# Shaping a minibinder against an HNH endonuclease

The surface our binder covered lay on an HNH endonuclease, where two leucine side chains projected from a helix, near a second helix and a strand with backbone groups available for hydrogen bonding.

Target sequence: MSQFYLQDSRDHAYVGDGLSFWAKDGKGYVTDLAKAEIYTIEQATSHRETDIPWPKEYVDARTRIGVDCQCVTHLEALQQHPDADEFYIQKPQGWNGNNLIWLTTDGSYTSDLSKAVKVDRTDTMKLIGTPDGSIVWPCAYIEARSRRLVERDDVSIKEALRGTGIKLPKPRRARRQVFNCQGCGRFIAVAECHVSDCRNCGADNLP

The 74-residue starting binder: SREEFEEFIERIRERARELLREESGSIDELAEKAARKIREHLPEYLEEFPYLNNDAALKNLARGVIEELREEER

In silico complex, binder last:
Amino acid sequence: MSQFYLQDSRDHAYVGDGLSFWAKDGKGYVTDLAKAEIYTIEQATSHRETDIPWPKEYVDARTRIGVDCQCVTHLEALQQHPDADEFYIQKPQGWNGNNLIWLTTDGSYTSDLSKAVKVDRTDTMKLIGTPDGSIVWPCAYIEARSRRLVERDDVSIKEALRGTGIKLPKPRRARRQVFNCQGCGRFIAVAECHVSDCRNCGADNLP
Amino acid sequence: SREEFEEFIERIRERARELLREESGSIDELAEKAARKIREHLPEYLEEFPYLNNDAALKNLARGVIEELREEER
Repeated sequence: MSQFYLQDSRDHAYVGDGLSFWAKDGKGYVTDLAKAEIYTIEQATSHRETDIPWPKEYVDARTRIGVDCQCVTHLEALQQHPDADEFYIQKPQGWNGNNLIWLTTDGSYTSDLSKAVKVDRTDTMKLIGTPDGSIVWPCAYIEARSRRLVERDDVSIKEALRGTGIKLPKPRRARRQVFNCQGCGRFIAVAECHVSDCRNCGADNLP
Repeated sequence: SREEFEEFIERIRERARELLREESGSIDELAEKAARKIREHLPEYLEEFPYLNNDAALKNLARGVIEELREEER
């Protein structure tokens, strides 16, 4: 039986590069595929004009692994894993949606945890005194709090729907008027930054 | 070691409680101030945990402690 995720094409279509889908149990929108509602072909072919049906098998074959900054706490990680021997290295500023960004083996950065370098304790000692603000995280803590998602550059709706008989209405442009808080990484509306500091952490995000 | 790390956290808690009695501000502002106090008053722990010896890591650590202290008031 064919199964589908449904993506809201309006203002909730993406979180950074991640596709956002209708969540299970009416709980809004998620990028975490484990929490996304699964629909039948009948539901996918009778969907609202603003919903985009994605074949589940197509999406599941093209996932990445990400870590949502809202689901992790650095203090908690260090307290739970005081004797950790392996670490991921987080870029201190910058996010892909809410996903943390990691150092790779070739010195570049990615939100895809599967490409992140694992650095042993001895190698983290070489970071002593650097002002760049790299943040190290015990690998076990981060791996336990990762989830699968799919990113816009890894998928094509036209390719996904090929052979299904499903036709999309006229494309709608996704609207995003938000940015990441420089203090905690949560989304802030552009209009809101001129009237208040971050509601989660209090950081000043005025331009 | 775990024991040394827990001692470090307790010393940070003590300093954060003092800061919260003397200062007001956003969590971000207080975490920034606490991070500077950690570097100023607890540098021996940064020798023990050198992977925490940068401003972003200290601020994140201090933020976590401040959030815990505020939860305890509830």

At the outset, the binder's first and fourth helices and a loop met target H74, L75 and L78, along with stretches around R121 and V136. All structures and binding changes here were computed from modelled interfaces, not measured.

## 1. I27M

In the presence of I27M, predicted binding appeared essentially unaffected. The isoleucine in helix 2 had only grazed target C201, and the more flexible methionine found no lasting partner. The starting design stayed.

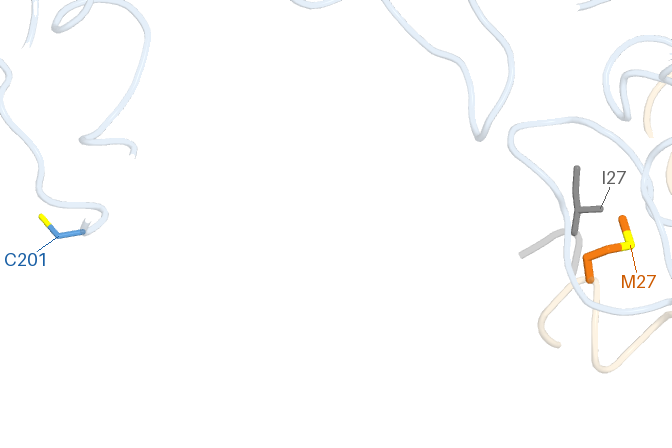
I27M beside target C201, with the old side chain gray, the new one orange and the target blue. Dashes in these pictures mark polar contacts in a single prediction; some don't hold up in repeat predictions, and the text doesn't count them.

## 2. D28Y, P50V, N53H and N60Y

Basically, D28Y, P50V, N53H and N60Y pushed predicted binding sharply downward. Binder D28 had shared a backbone hydrogen bond with target C201, P50 had rested on target M125 and I128, and N60 on target H74. The variant could not be placed reliably, so the cause remained open.

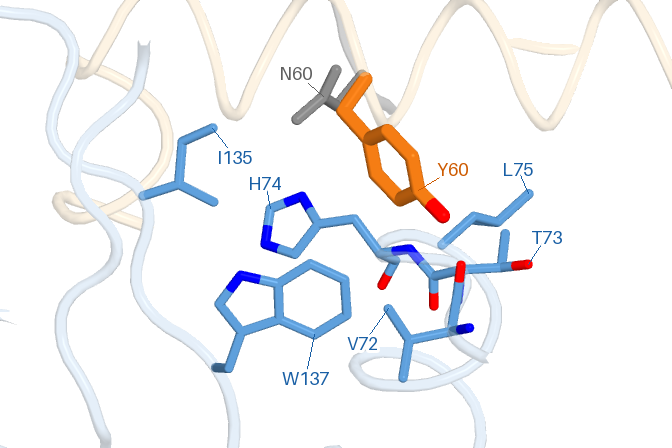
N60Y, laid onto the earlier pose, near target H74, L75 and I135.

## 3. Y51W and A57T

With Y51W and A57T, predicted affinity was far higher than at the start, and both were carried forward.

In the binder's loop, tyrosine had lain against target R121 and V136; the broader tryptophan ring met F87, R121 and T124. In helix 4, alanine had only brushed target H74 and I135, whereas threonine hydrogen-bonded to the backbone of S134 and V136 and leaned on V136. More buried aromatic surface and a polar anchor plausibly helped, though neither edit was tested alone.

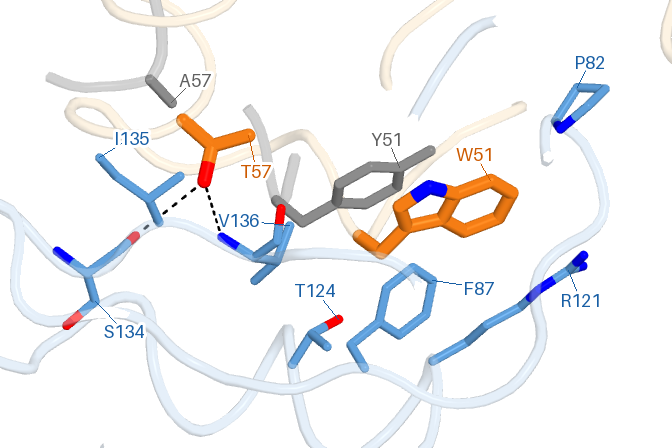
Y51W and A57T among target F87, R121, T124, S134 and V136.

## 4. E71A

With E71A present, modelled binding looked much like that of the best design so far, and the edit was not kept. Neither glutamate nor alanine, late in helix 4, held any persistent contact with the target.

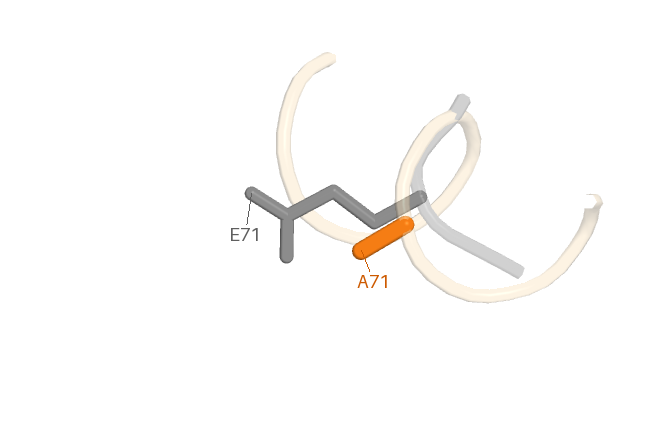
E71A, with no target residue near enough to draw.

## 5. T57S and E72A

Together, T57S and E72A drove predicted binding steeply down, leaving no trustworthy pose. Binder E72 had made no regular contact, while T57 had bonded to target S134 and V136. Serine keeps the hydroxyl but lacks the methyl group that packs and helps orient it. That loss was the likelier cause, although the pair did not isolate it.

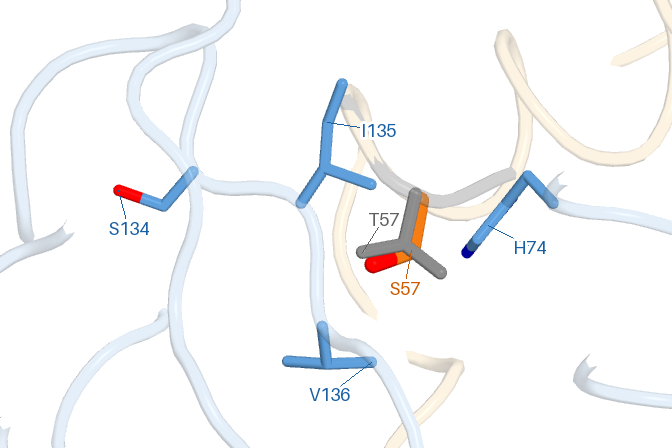
T57S, laid onto the earlier pose, beside target H74, S134 and V136.

## 6. V65F

Variant V65F had far lower predicted affinity than the best design so far. The compact valine in helix 4 had sat against target L75; with phenylalanine, no dependable arrangement emerged. Both are hydrophobic, so the ring was probably too large for the space.

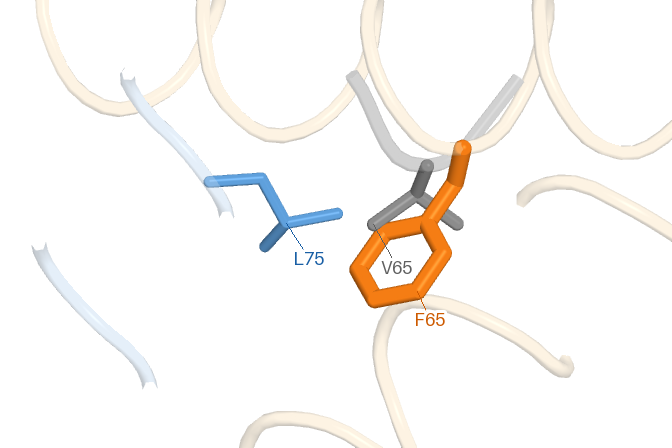
V65F, laid onto the earlier pose, next to target L75.

## 7. P50I, W51Y, A56E and L61F

In the presence of P50I, W51Y, A56E and L61F, computed binding appeared greatly diminished, and the pose became uncertain. The design gave up the tryptophan that had met target F87, R121 and T124. It also added charge where alanine had touched target G133 and S134, and bulk near target L75. Any of these could have hurt.

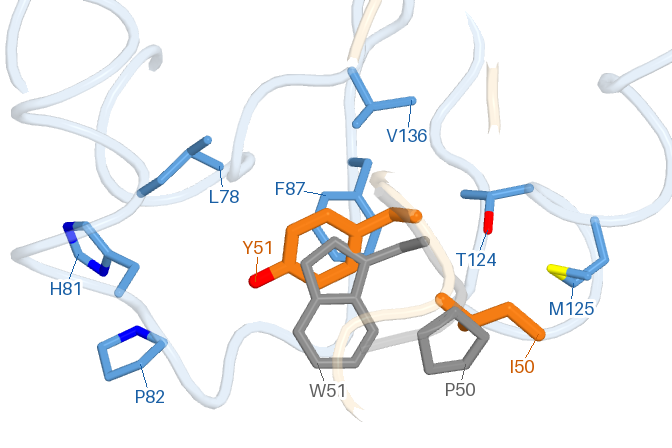
W51Y and P50I, laid onto the earlier pose, near target F87, T124 and M125.

## 8. L52F, A56T, L61Y and E68D

The set L52F, A56T, L61Y and E68D sent expected binding far downward, with no convincing placement. Binder L52 had contacted target L78, and binder L61 had skimmed H74, L75 and L78. Aromatic rings may have crowded that helix, while the shorter aspartate may have lost glutamate's reach to target L75.

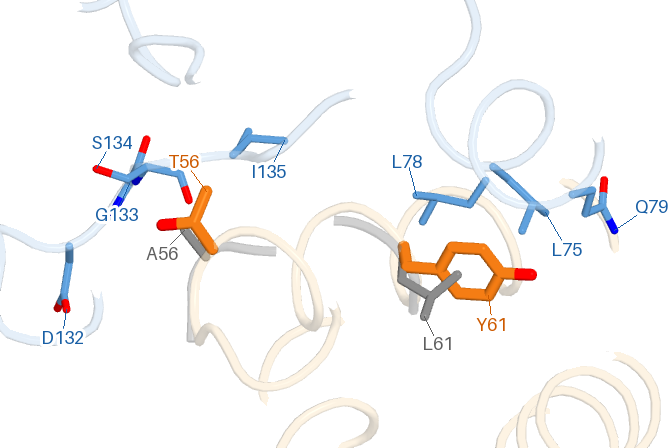
A56T and L61Y, laid onto the earlier pose, near target L75, L78, G133 and S134.

## 9. R2D, I9V, F49L and P50S

For R2D, I9V, F49L and P50S, predicted affinity was much lower. Binder R2 had hydrogen-bonded to the backbone of target Q79 and touched P82. Aspartate there might have been repelled by target D83, and the other edits trimmed nonpolar surface, but without a reliable pose these remained guesses.

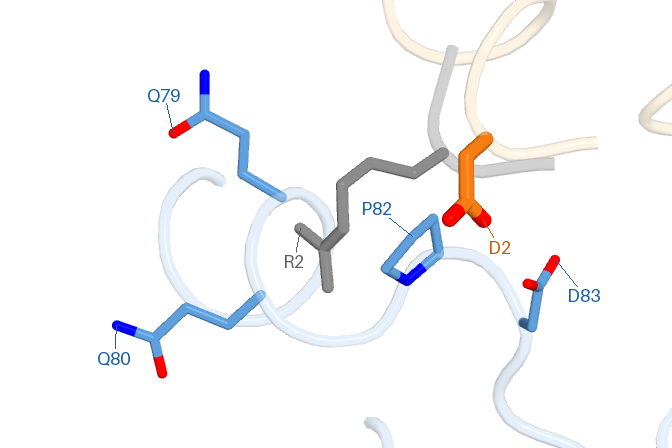
R2D near target Q79, Q80, P82 and D83.

## 10. P50W, W51H, N53W and N60T

With P50W, W51H, N53W and N60T in place, modelled binding appeared much weaker, and the binder's position was unresolved. The loop's well-packed tryptophan became a smaller, more polar histidine, with bulky rings added nearby. Binder N60, which had hydrogen-bonded to target H74, changed too, so the effects could not be separated.

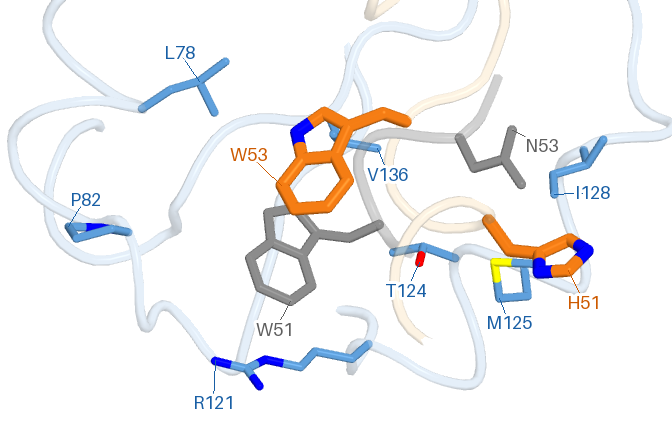
W51H and N53W, laid onto the earlier pose, near target R121, T124, M125 and I128.

## 11. R2A, A56E, N60F and E68L

Basically, R2A, A56E, N60F and E68L pushed predicted binding a long way down. The binder sat differently: position 60 moved from target H74 and I135 to F87, R121 and I128, and position 56 from G133 and S134 to L75. Positions 2 and 68 lost their former partners. The new contacts apparently did not make up for the old fit.

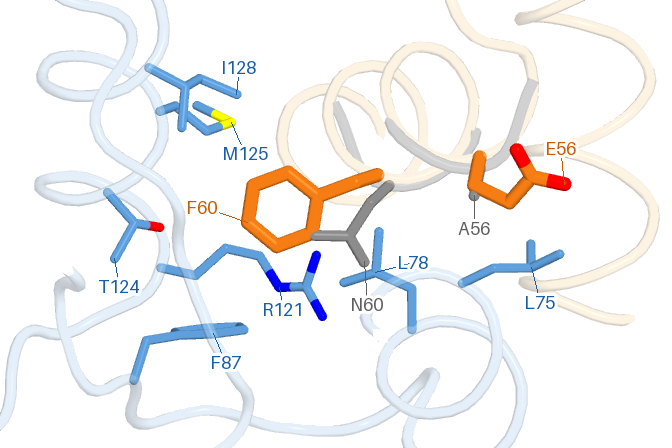
N60F and A56E, with the old binder laid onto the new pose, near target L75, F87, R121 and I128.

## 12. R2V, N53L, V65F and E68I

The design with R2V, N53L, V65F and E68I fell far below the best design so far in computed affinity, and yielded no credible pose. Binder V65 and E68 had both met target L75. V65F had been damaging alone and may have sufficed here, so we learned little about its companions.

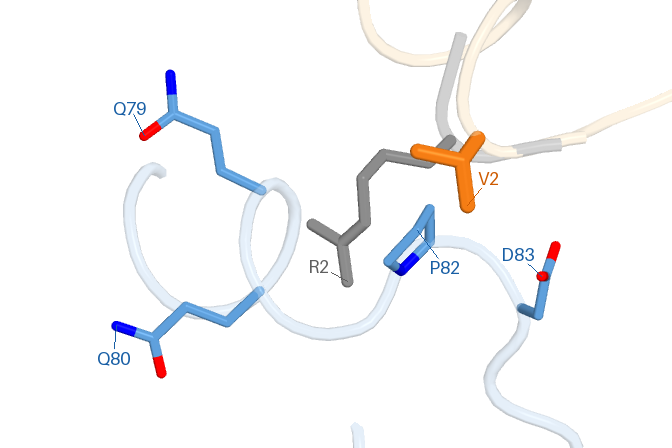
R2V beside target Q79, Q80, P82 and D83.

## 13. E48V, N54T, N60S and G64D

In the presence of E48V, N54T, N60S and G64D, predicted binding appeared enhanced, and this became the best design so far.

The pose shifted. Glycine had scarcely reached target L75, but binder D64 touched T73 and L75 and hydrogen-bonded to the backbone of H74 and L75. Aspartate suits the free amide groups at the start of a helix, which may have applied here. Position 54 traded target I128 for L127 and a bond to the S134 backbone. Binder S60 kept the bond to target H74, and the backbone of binder V48 gained one to target R121. No single edit could claim the improvement.

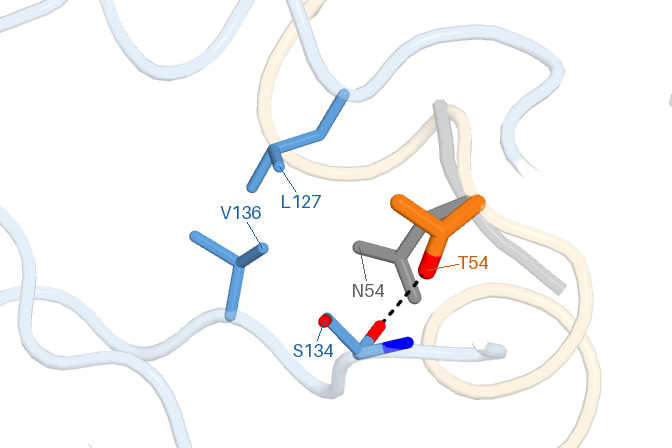
N54T, with the old binder laid onto the new pose, beside target L127, S134 and V136.

## 14. A56P and R74Q

A56P and R74Q moved predicted binding almost nowhere and were not retained. Proline, early in helix 4, lay on target G133 and I135 as alanine had. The binder's last residue stayed free of the target in either form.

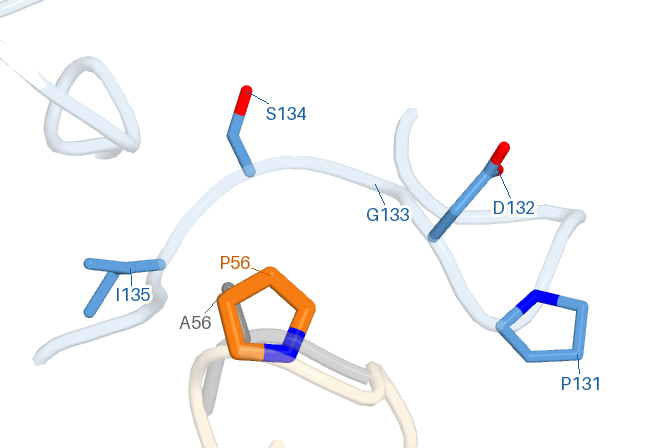
A56P beside the target stretch from P131 to I135.

## 15. A56P

For A56P alone, expected affinity was similar, and alanine stayed. Proline kept the contacts with target G133 and I135 and added S134. Helices often accept proline in their first turn, which may explain the tolerance.

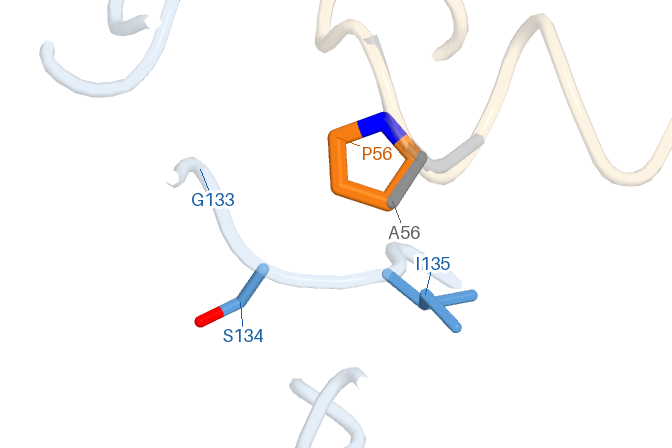
A56P against target G133, S134 and I135.

## 16. F5A

With F5A present, modelled binding appeared stronger, and the edit was carried forward. Phenylalanine in helix 1 had covered target L78 and Q79; alanine kept only L78. However, binder I9 now reached L78 too, the backbone of binder S1 bonded to target D83, and binder R2 regained its bond to the Q79 backbone. Removing the ring probably let the helix settle more snugly.

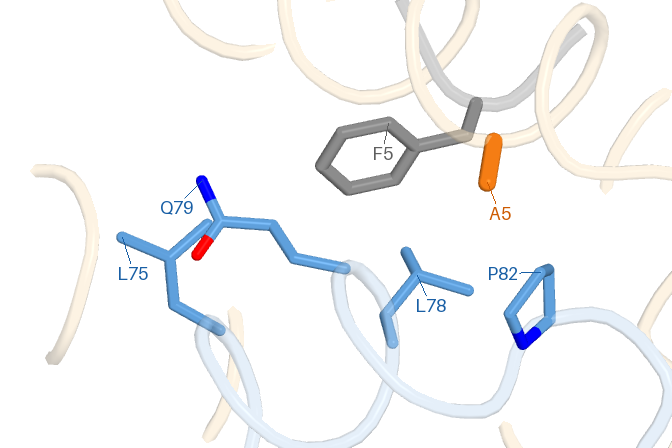
F5A facing target L75, L78, Q79 and P82.

## 17. P50Q

Basically, P50Q left predicted binding where it was, so proline remained. Glutamine kept the loop's contact with target M125 but not R121, and binder V48 lost its backbone bond to R121. Those contacts seemed dispensable.

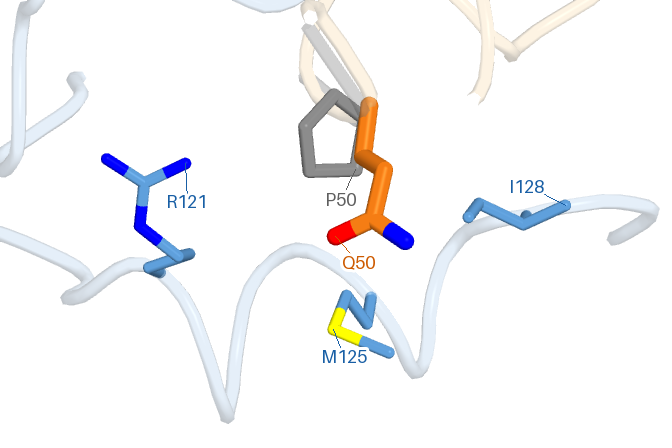
P50Q near target R121, M125 and I128.

## 18. S60A

Variant S60A roughly matched the best design so far in predicted affinity and was not adopted. Alanine still touched target H74 but lost serine's hydrogen bond. That bond may have been worth little, or been offset by a new one from the binder's E47 backbone to target R121.

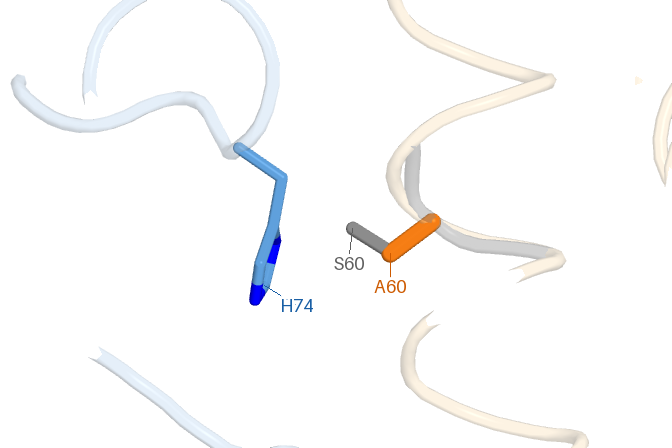
S60A, with the old binder laid onto the new pose, beside target H74.

## What this target wants from a binder

The overall best was design 16, carrying F5A, E48V, Y51W, N54T, A57T, N60S and G64D. It was predicted to bind far better than the start, through a confidently modelled interface.

Its sequence: SREEAEEFIERIRERARELLREESGSIDELAEKAARKIREHLPEYLEVFPWLNTDATLKSLARDVIEELREEER

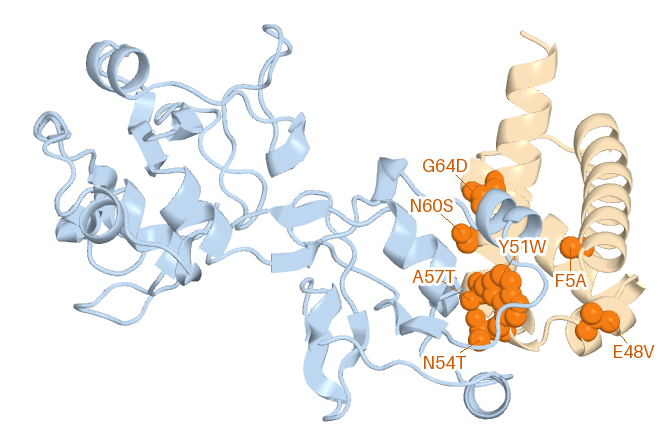
The whole final complex, with the target pale blue, the binder pale orange and side chains that differ from the start as orange spheres.

The predictions favored a large aromatic at binder position 51, where tryptophan ended up among target L78, F87, T124, V136 and P138. They also favored short polar side chains that bonded to the target's backbone: threonines at 54 and 57 for S134 and, from 57, V136, and aspartate at 64 for H74 and L75. Each arrived with other edits, so its individual worth remained an inference.

Around target L75 and L78, the favored surface was hydrophobic, supplied by binder F8, I9, F49, L52 and L61, with a small residue at 5. Positions 50, 56 and 60 tolerated glutamine, proline and alanine, respectively, without gain.

The predictions argued most directly against phenylalanine at 65 and, less strongly, at 5. More tentatively, they disfavored aromatics at 60 or 61, glutamate at 56, and shrinking W51 or T57, all of which fared badly in combined edits.